# Reading an antibody interface on rubredoxin

A cysteine stands out in one loop of the target, a rubredoxin from Alcaligenaceae, as the second of a closely spaced pair of the kind that rubredoxins use to hold iron. The binder was an antibody Fv with a heavy and a light chain. Each candidate carried substitutions made on the best design so far, called the baseline, and was compared with it. All structures and binding effects described here were predicted by computation, not measured.

Target sequence: MQAVALNFPRAASCSANPPAQRSPAAQEAGDEADREFNVWACVLCSFVYDEAEGLPSEGIAPGTRWEDVPEEWCCPDCSAKKSDFEMVKI

Starting binder: VH: EVQLVESGGGLVRPGRSLRLSCTVSGFNFSIFSISWVRQAPGKGLEWISFIYNKADNYTKEYAASVKGRFTISRDDSKNIAYLQMNSLKTEDTAVYYCTRSIVIDKDSLFYYLLTVWGQGTTVTVSS VL: DIQMTQSPSSLSASVGDRVTITCRTSQDIYNGLAWYQQKPGKAPKLLIFDATRLLTGVPSRFSGSGSGTVFTLTISSLQPEDFAAYYCQQTYELPITFGQGTRLEIK

Numbering runs sequentially along each chain rather than following an antibody scheme. Binder residues are marked heavy or light.

## The heavy-chain loops

The first candidate, heavy I102V with heavy I104A, presumably made the binder inferior to the baseline at binding the target. Both substitutions trimmed hydrophobic side chains in CDR-H3, the third binding loop of the heavy chain. Neither this candidate nor the starting design could be placed reliably on the target, so no contacts explained the result.

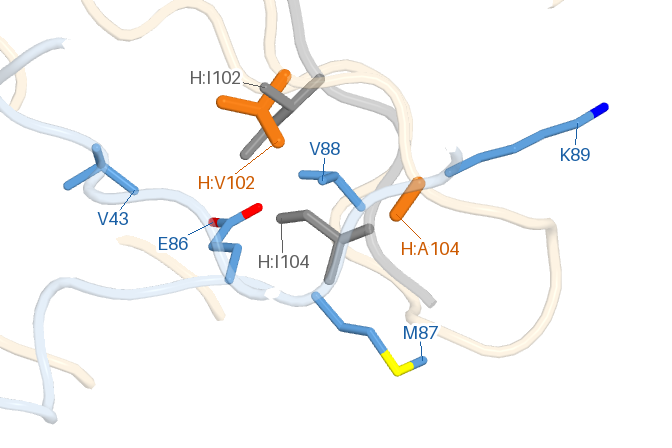
Heavy I102V and I104A near target V43 and E86 to K89, with old side chains gray, new ones orange and target residues blue. These views use one predicted model apiece and draw its polar contacts as dashes; a bond that most other predictions lack is treated as absent in the text.

Heavy R100M with heavy T115F likely disfavored complex formation. The pair removed a positive charge from one end of CDR-H3 and added a bulky ring at the other. The binder's position remained uncertain, and neither substitution could be blamed alone.

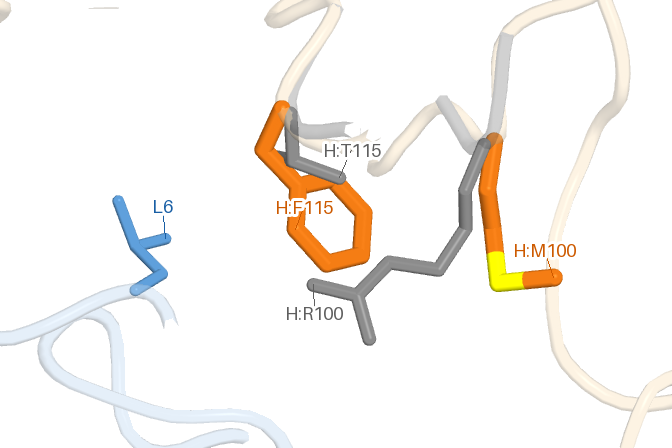
Heavy R100M and T115F with target L6, the old binder laid onto the new pose.

With heavy F110Y and heavy T115S, affinity probably rose above the baseline. A well-defined complex now emerged, in which heavy Y110 lay against target K89 and heavy S115 against target V43. A tyrosine ring can support the long hydrocarbon stem of a lysine, while serine, lacking threonine's methyl group, may have fitted more easily beside the valine. Their contributions could not be separated, and both were carried forward.

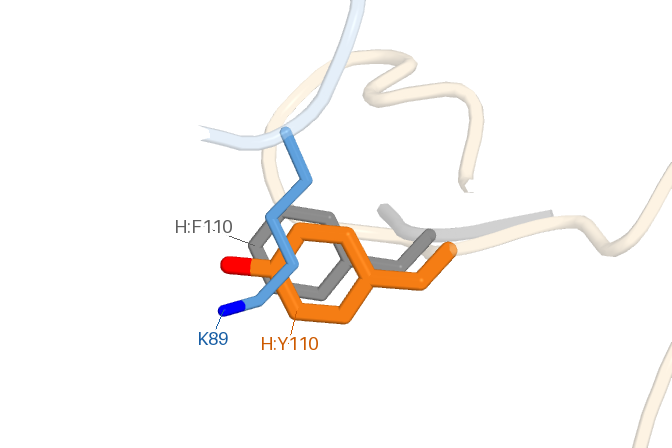
Heavy F110Y beside target K89.

The candidate with heavy F32R and heavy R100K was predicted to bind far less tightly than the baseline. Heavy F32, in CDR-H1, had rested on target A41 and V48, while heavy R100 had hydrogen-bonded to the backbone of target C42, V43 and C45. Afterward, the binder had no dependable placement. Putting a charge on a small hydrophobic patch was a plausible cause, although this pair alone could not establish it.

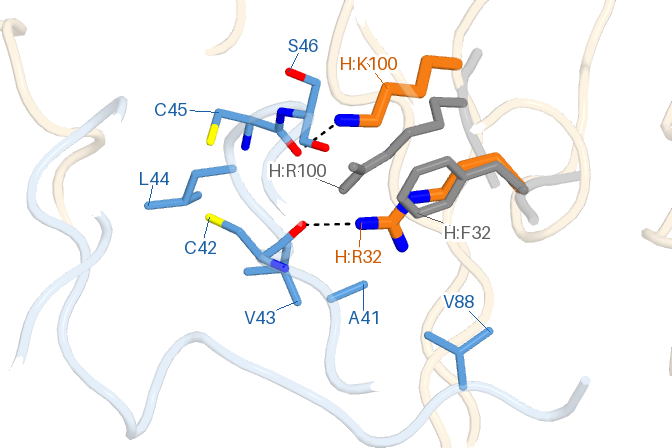
Heavy F32R and R100K with target A41 to S46 and V88.

## Around CDR-L2 and the middle of CDR-H3

Light L55K rendered the modelled binder less sticky toward the target. The leucine, in CDR-L2, had touched both target V43 and L44, whereas lysine kept only L44. Elsewhere, heavy N28 lost contact with target V48. A flexible chain with a charged tip was probably a poor replacement for a branched hydrocarbon against these two nonpolar residues.

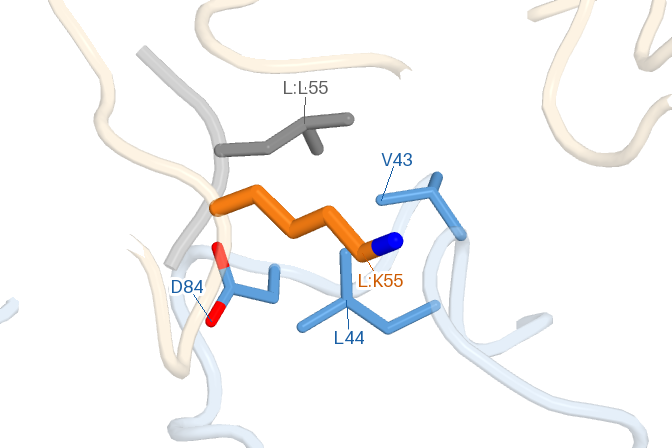
Light L55K beside target V43, L44 and D84.

Heavy D105V presumably made for a poorer binder than the baseline. Valine preserved the main-chain hydrogen bond to target M87 and the packing on target M87 and K89, and it also reached target V88. Heavy G26 and F27 gained contacts with target S46, as did heavy I102 with target V88, but heavy N28 left target V48 and heavy A55 left target I90. The new contacts may not have made up for those losses, or for removing an aspartate beside the target's lysine.

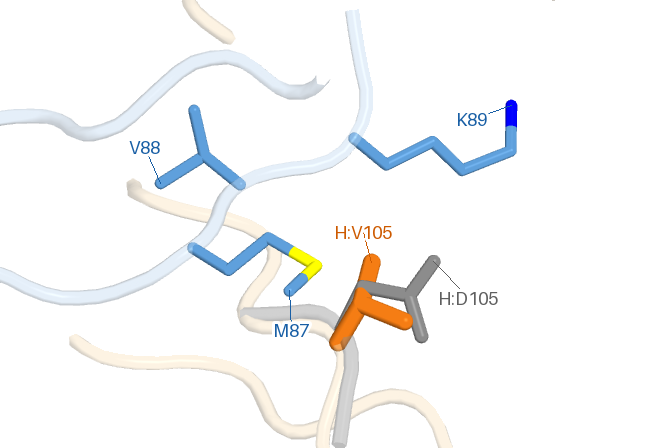
Heavy D105V beside target M87, V88 and K89.

Light F49L likely favored complex formation, and it joined the baseline. This framework residue, just before CDR-L2, leaned on target E86 both before and after, while heavy F27 gained contact with target S46. The smaller side chain may have let the two proteins settle together more comfortably. The new contact was an incomplete explanation, since it had also appeared with heavy D105V.

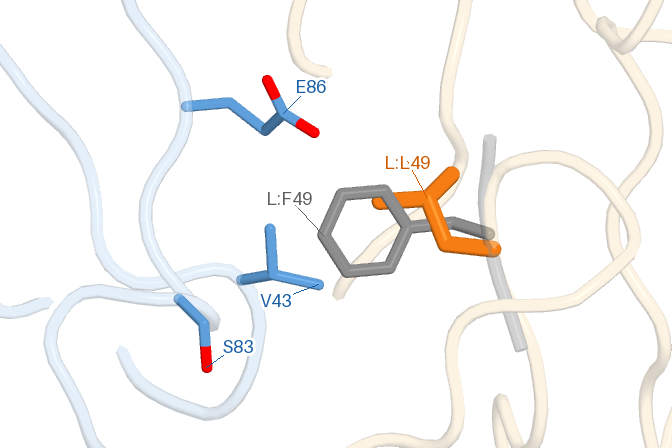
Light F49L with target V43, S83 and E86.

The heavy K106R candidate's affinity probably stayed level with the baseline. Lysine had only grazed target E86, whereas arginine formed a salt bridge with it, and light T56 picked up a contact with target A80. An ion pair must repay the cost of stripping water from both charges, which may be why this one brought no clear benefit. Lysine was retained.

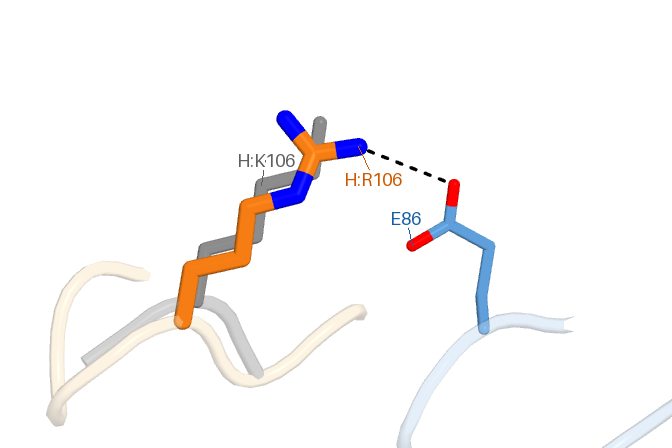
Heavy K106R beside target E86.

The heavy D105E candidate was computed to bind less tightly than the baseline. Glutamate kept the backbone hydrogen bond to target M87 and still lay against target M87 and K89, while light L49 shifted from target E86 to V43. These contacts did not readily explain the loss. Since both valine and glutamate had fallen short, the position seemed to prefer aspartate's particular combination of short reach and polarity.

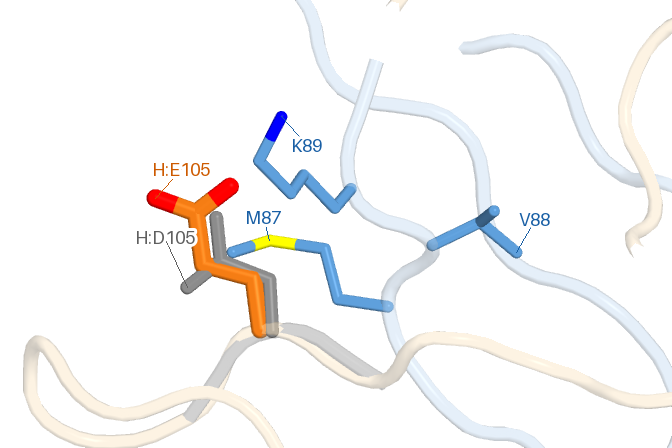
Heavy D105E beside target M87, V88 and K89.

## Facing the target's cysteine loop

Heavy S115D left the binder far less sticky toward the target in the prediction. Serine had sat against target V43, but with aspartate there was no longer a trustworthy arrangement of the complex. A carboxylate would probably have been costly to bury beside a valine, which offers it no compensating charge.

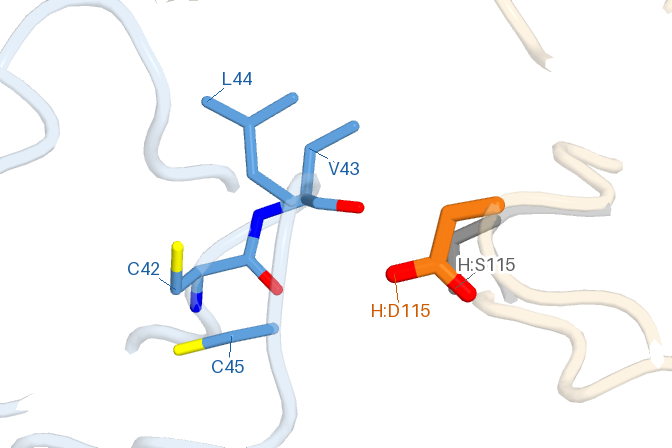
Heavy S115D laid onto the earlier design's pose, with target C42, V43, L44 and C45.

For binding the target, heavy I31L presumably put the candidate on par with the baseline. Both isomers touched target V48 from CDR-H1, and light L49 again traded target E86 for V43. Moving the branch point of this hydrophobic side chain apparently mattered little, and isoleucine stayed.

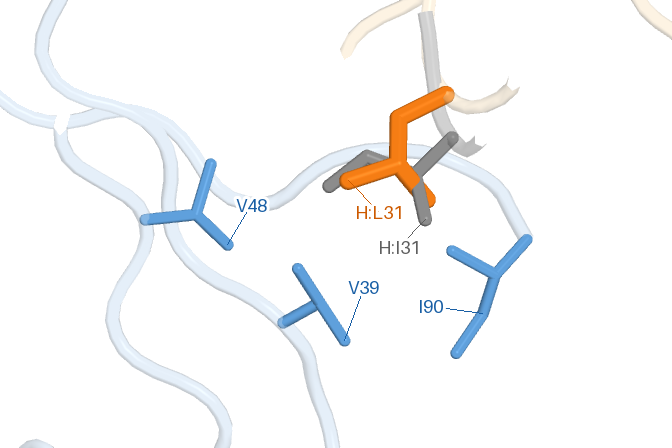
Heavy I31L with target V39, V48 and I90.

Heavy R100K, now on its own, likely promoted formation of the complex and was carried forward. Like the arginine in the baseline, lysine hydrogen-bonded to the backbone of target C42 and C45. The gains lay nearby: heavy N28 formed a hydrogen bond to the backbone of target S46, and heavy I31 reached target V88. Lysine's compact tip may have satisfied the loop while letting CDR-H1 settle closer. The result also cast suspicion on heavy F32R in the earlier pair, though the baseline had since changed.

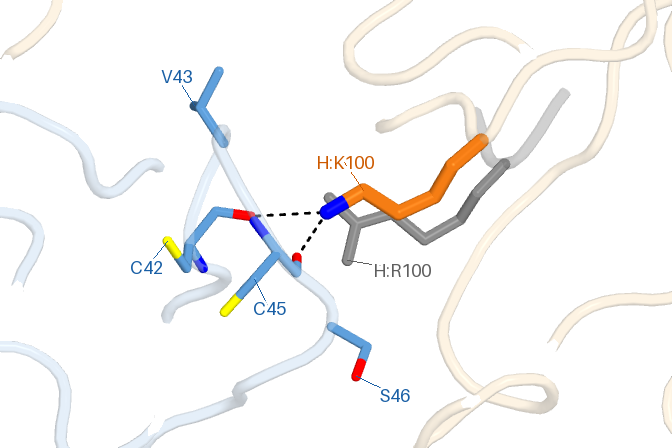
Heavy R100K with target C42, V43, C45 and S46.

With heavy F27Y and light T56A, affinity probably sank below the baseline. Light T56 had hydrogen-bonded to target D84 through both backbone and side chain, whereas alanine, which has no hydroxyl, merely brushed target L44 and D84. Heavy Y27 touched target S46 but lacked the backbone hydrogen bond that the phenylalanine had made. Heavy N28 also lost target S46 and V48, and heavy I31 lost target V88. With hydrogen bonds gone on both chains, either substitution could have been responsible.

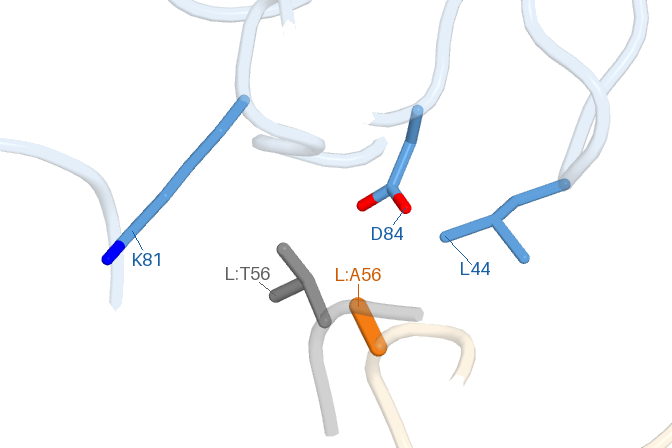
Light T56A with target L44, K81 and D84.

The candidate combining heavy K100R and light L55K was expected to bind much less tightly than the baseline. The restored arginine bonded to the backbone of target S46 instead of C42 and C45. Light L55 had covered target V43, L44 and D84, but lysine met only L44. Heavy N28 and I31 again lost their contacts. Both changes ran against earlier single-substitution results, so both may have contributed.

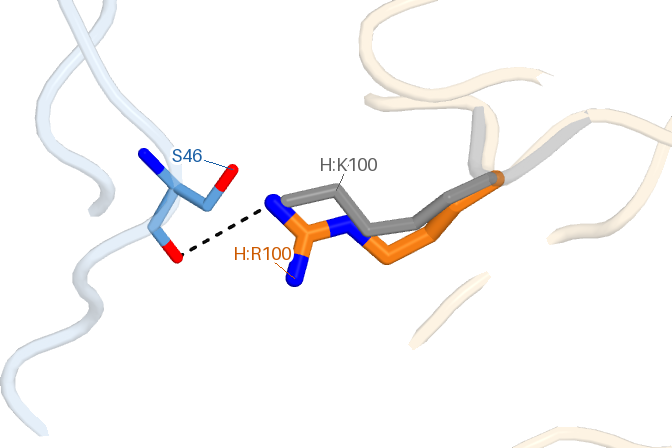
Heavy K100R with target S46, the old binder laid onto the new pose.

## Around target V43 and E86

Heavy I102L with heavy K106R made the modelled binder about as sticky as before, and neither was kept. Leucine extended the contact with target V43 to include A41 and V88, arginine again paired with target E86, and heavy D56 came against target K89. Meanwhile, heavy I31 lost target V88 and heavy F32 lost target A41. The leucine seemed mostly to take over surface that its neighbors had already covered.

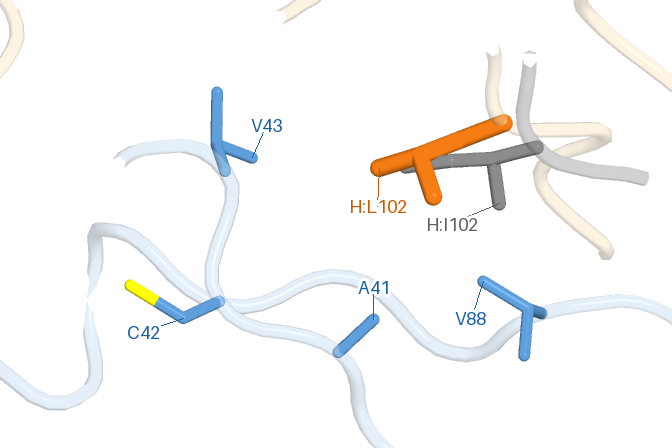
Heavy I102L with target A41, C42, V43 and V88.

Light L55K, tried alone on the newer baseline, presumably made the binder far inferior at binding the target. Lysine retained target L44 but gave up V43 and D84, with no contacts lost elsewhere. This supported the inference that leucine's nonpolar packing mattered in its own right.

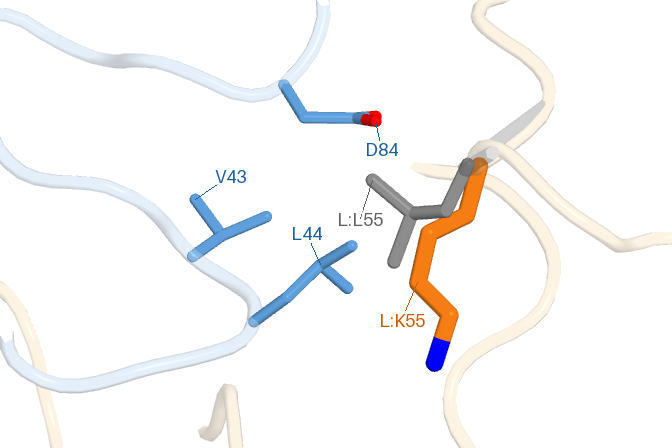
Light L55K with target V43, L44 and D84.

Heavy K106D likely disfavored complex formation strongly. Lysine's glancing contact with target E86 gave way to no persistent contact at all, and heavy I31 lost target V88. Reversing the charge near a glutamate probably introduced repulsion, which acts without atoms touching. That reading also fitted arginine, which had preserved both the positive charge and the predicted affinity.

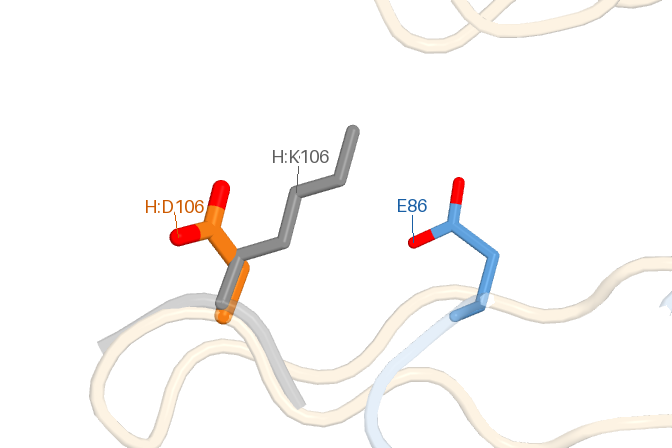
Heavy K106D with target E86.

## The base of CDR-H1

The heavy I34M candidate's affinity probably remained level with the baseline. Neither side chain made lasting contact with the target, so exchanging one hydrophobic residue for another presumably left the binding surface much as it was. The substitution was not kept.

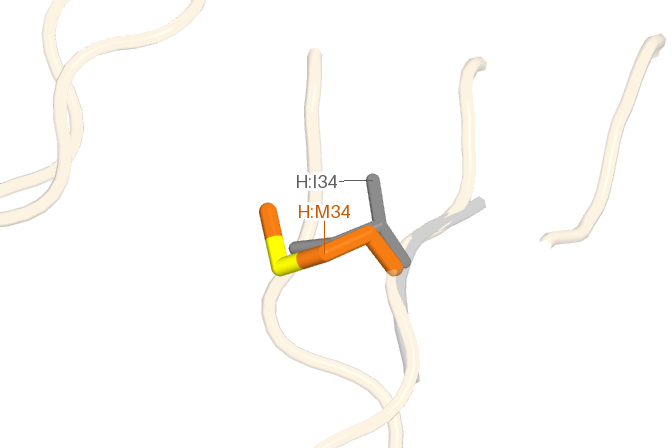
Heavy I34M, with no target residue close enough to be drawn.

## The interface as a whole

The best design overall carried heavy R100K, heavy F110Y, heavy T115S and light F49L. It was predicted to bind far better than the start, although its interface was modelled with only moderate confidence.

Final binder: VH: EVQLVESGGGLVRPGRSLRLSCTVSGFNFSIFSISWVRQAPGKGLEWISFIYNKADNYTKEYAASVKGRFTISRDDSKNIAYLQMNSLKTEDTAVYYCTKSIVIDKDSLYYYLLSVWGQGTTVTVSS VL: DIQMTQSPSSLSASVGDRVTITCRTSQDIYNGLAWYQQKPGKAPKLLILDATRLLTGVPSRFSGSGSGTVFTLTISSLQPEDFAAYYCQQTYELPITFGQGTRLEIK

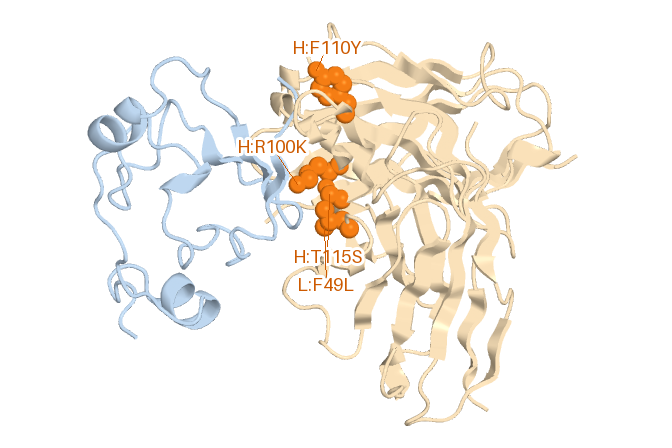
The whole final complex, with the target pale blue, the binder pale orange and the side chains that differ from the start as orange spheres.

At the target's cysteine loop, the predictions favored hydrogen bonds to the backbone, surrounded by uncharged packing. Lysine was preferred to arginine at heavy 100, facing target C42 and C45. Heavy I102, L113 and S115 and light L55 gathered around target V43, with a small neutral residue apparently suiting heavy 115 and a hydrophobic one suiting light 55. Alongside them, heavy F27 and N28 hydrogen-bonded to target S46, and the ring of heavy F32 covered target A41, S46 and V48.

Along the target's C-terminal stretch, the favored design paired the backbone of heavy V103 and D105 with that of target K89 and M87. Heavy Y110 and D56 met target K89 with a ring and a salt bridge, light R53 paired with target E86, and light T56 hydrogen-bonded to target D84. The predictions preferred aspartate at heavy 105, a positive residue at heavy 106 and leucine over phenylalanine at light 49. Light D50 remained close to the like charge of target E86, and no candidate tested it.

The clearest things to avoid, by these predictions, were a charge at light 55 or heavy 115 beside target V43, an acid at heavy 106, and probably a charge in place of heavy F32. Extra contacts alone did not reliably improve predicted binding.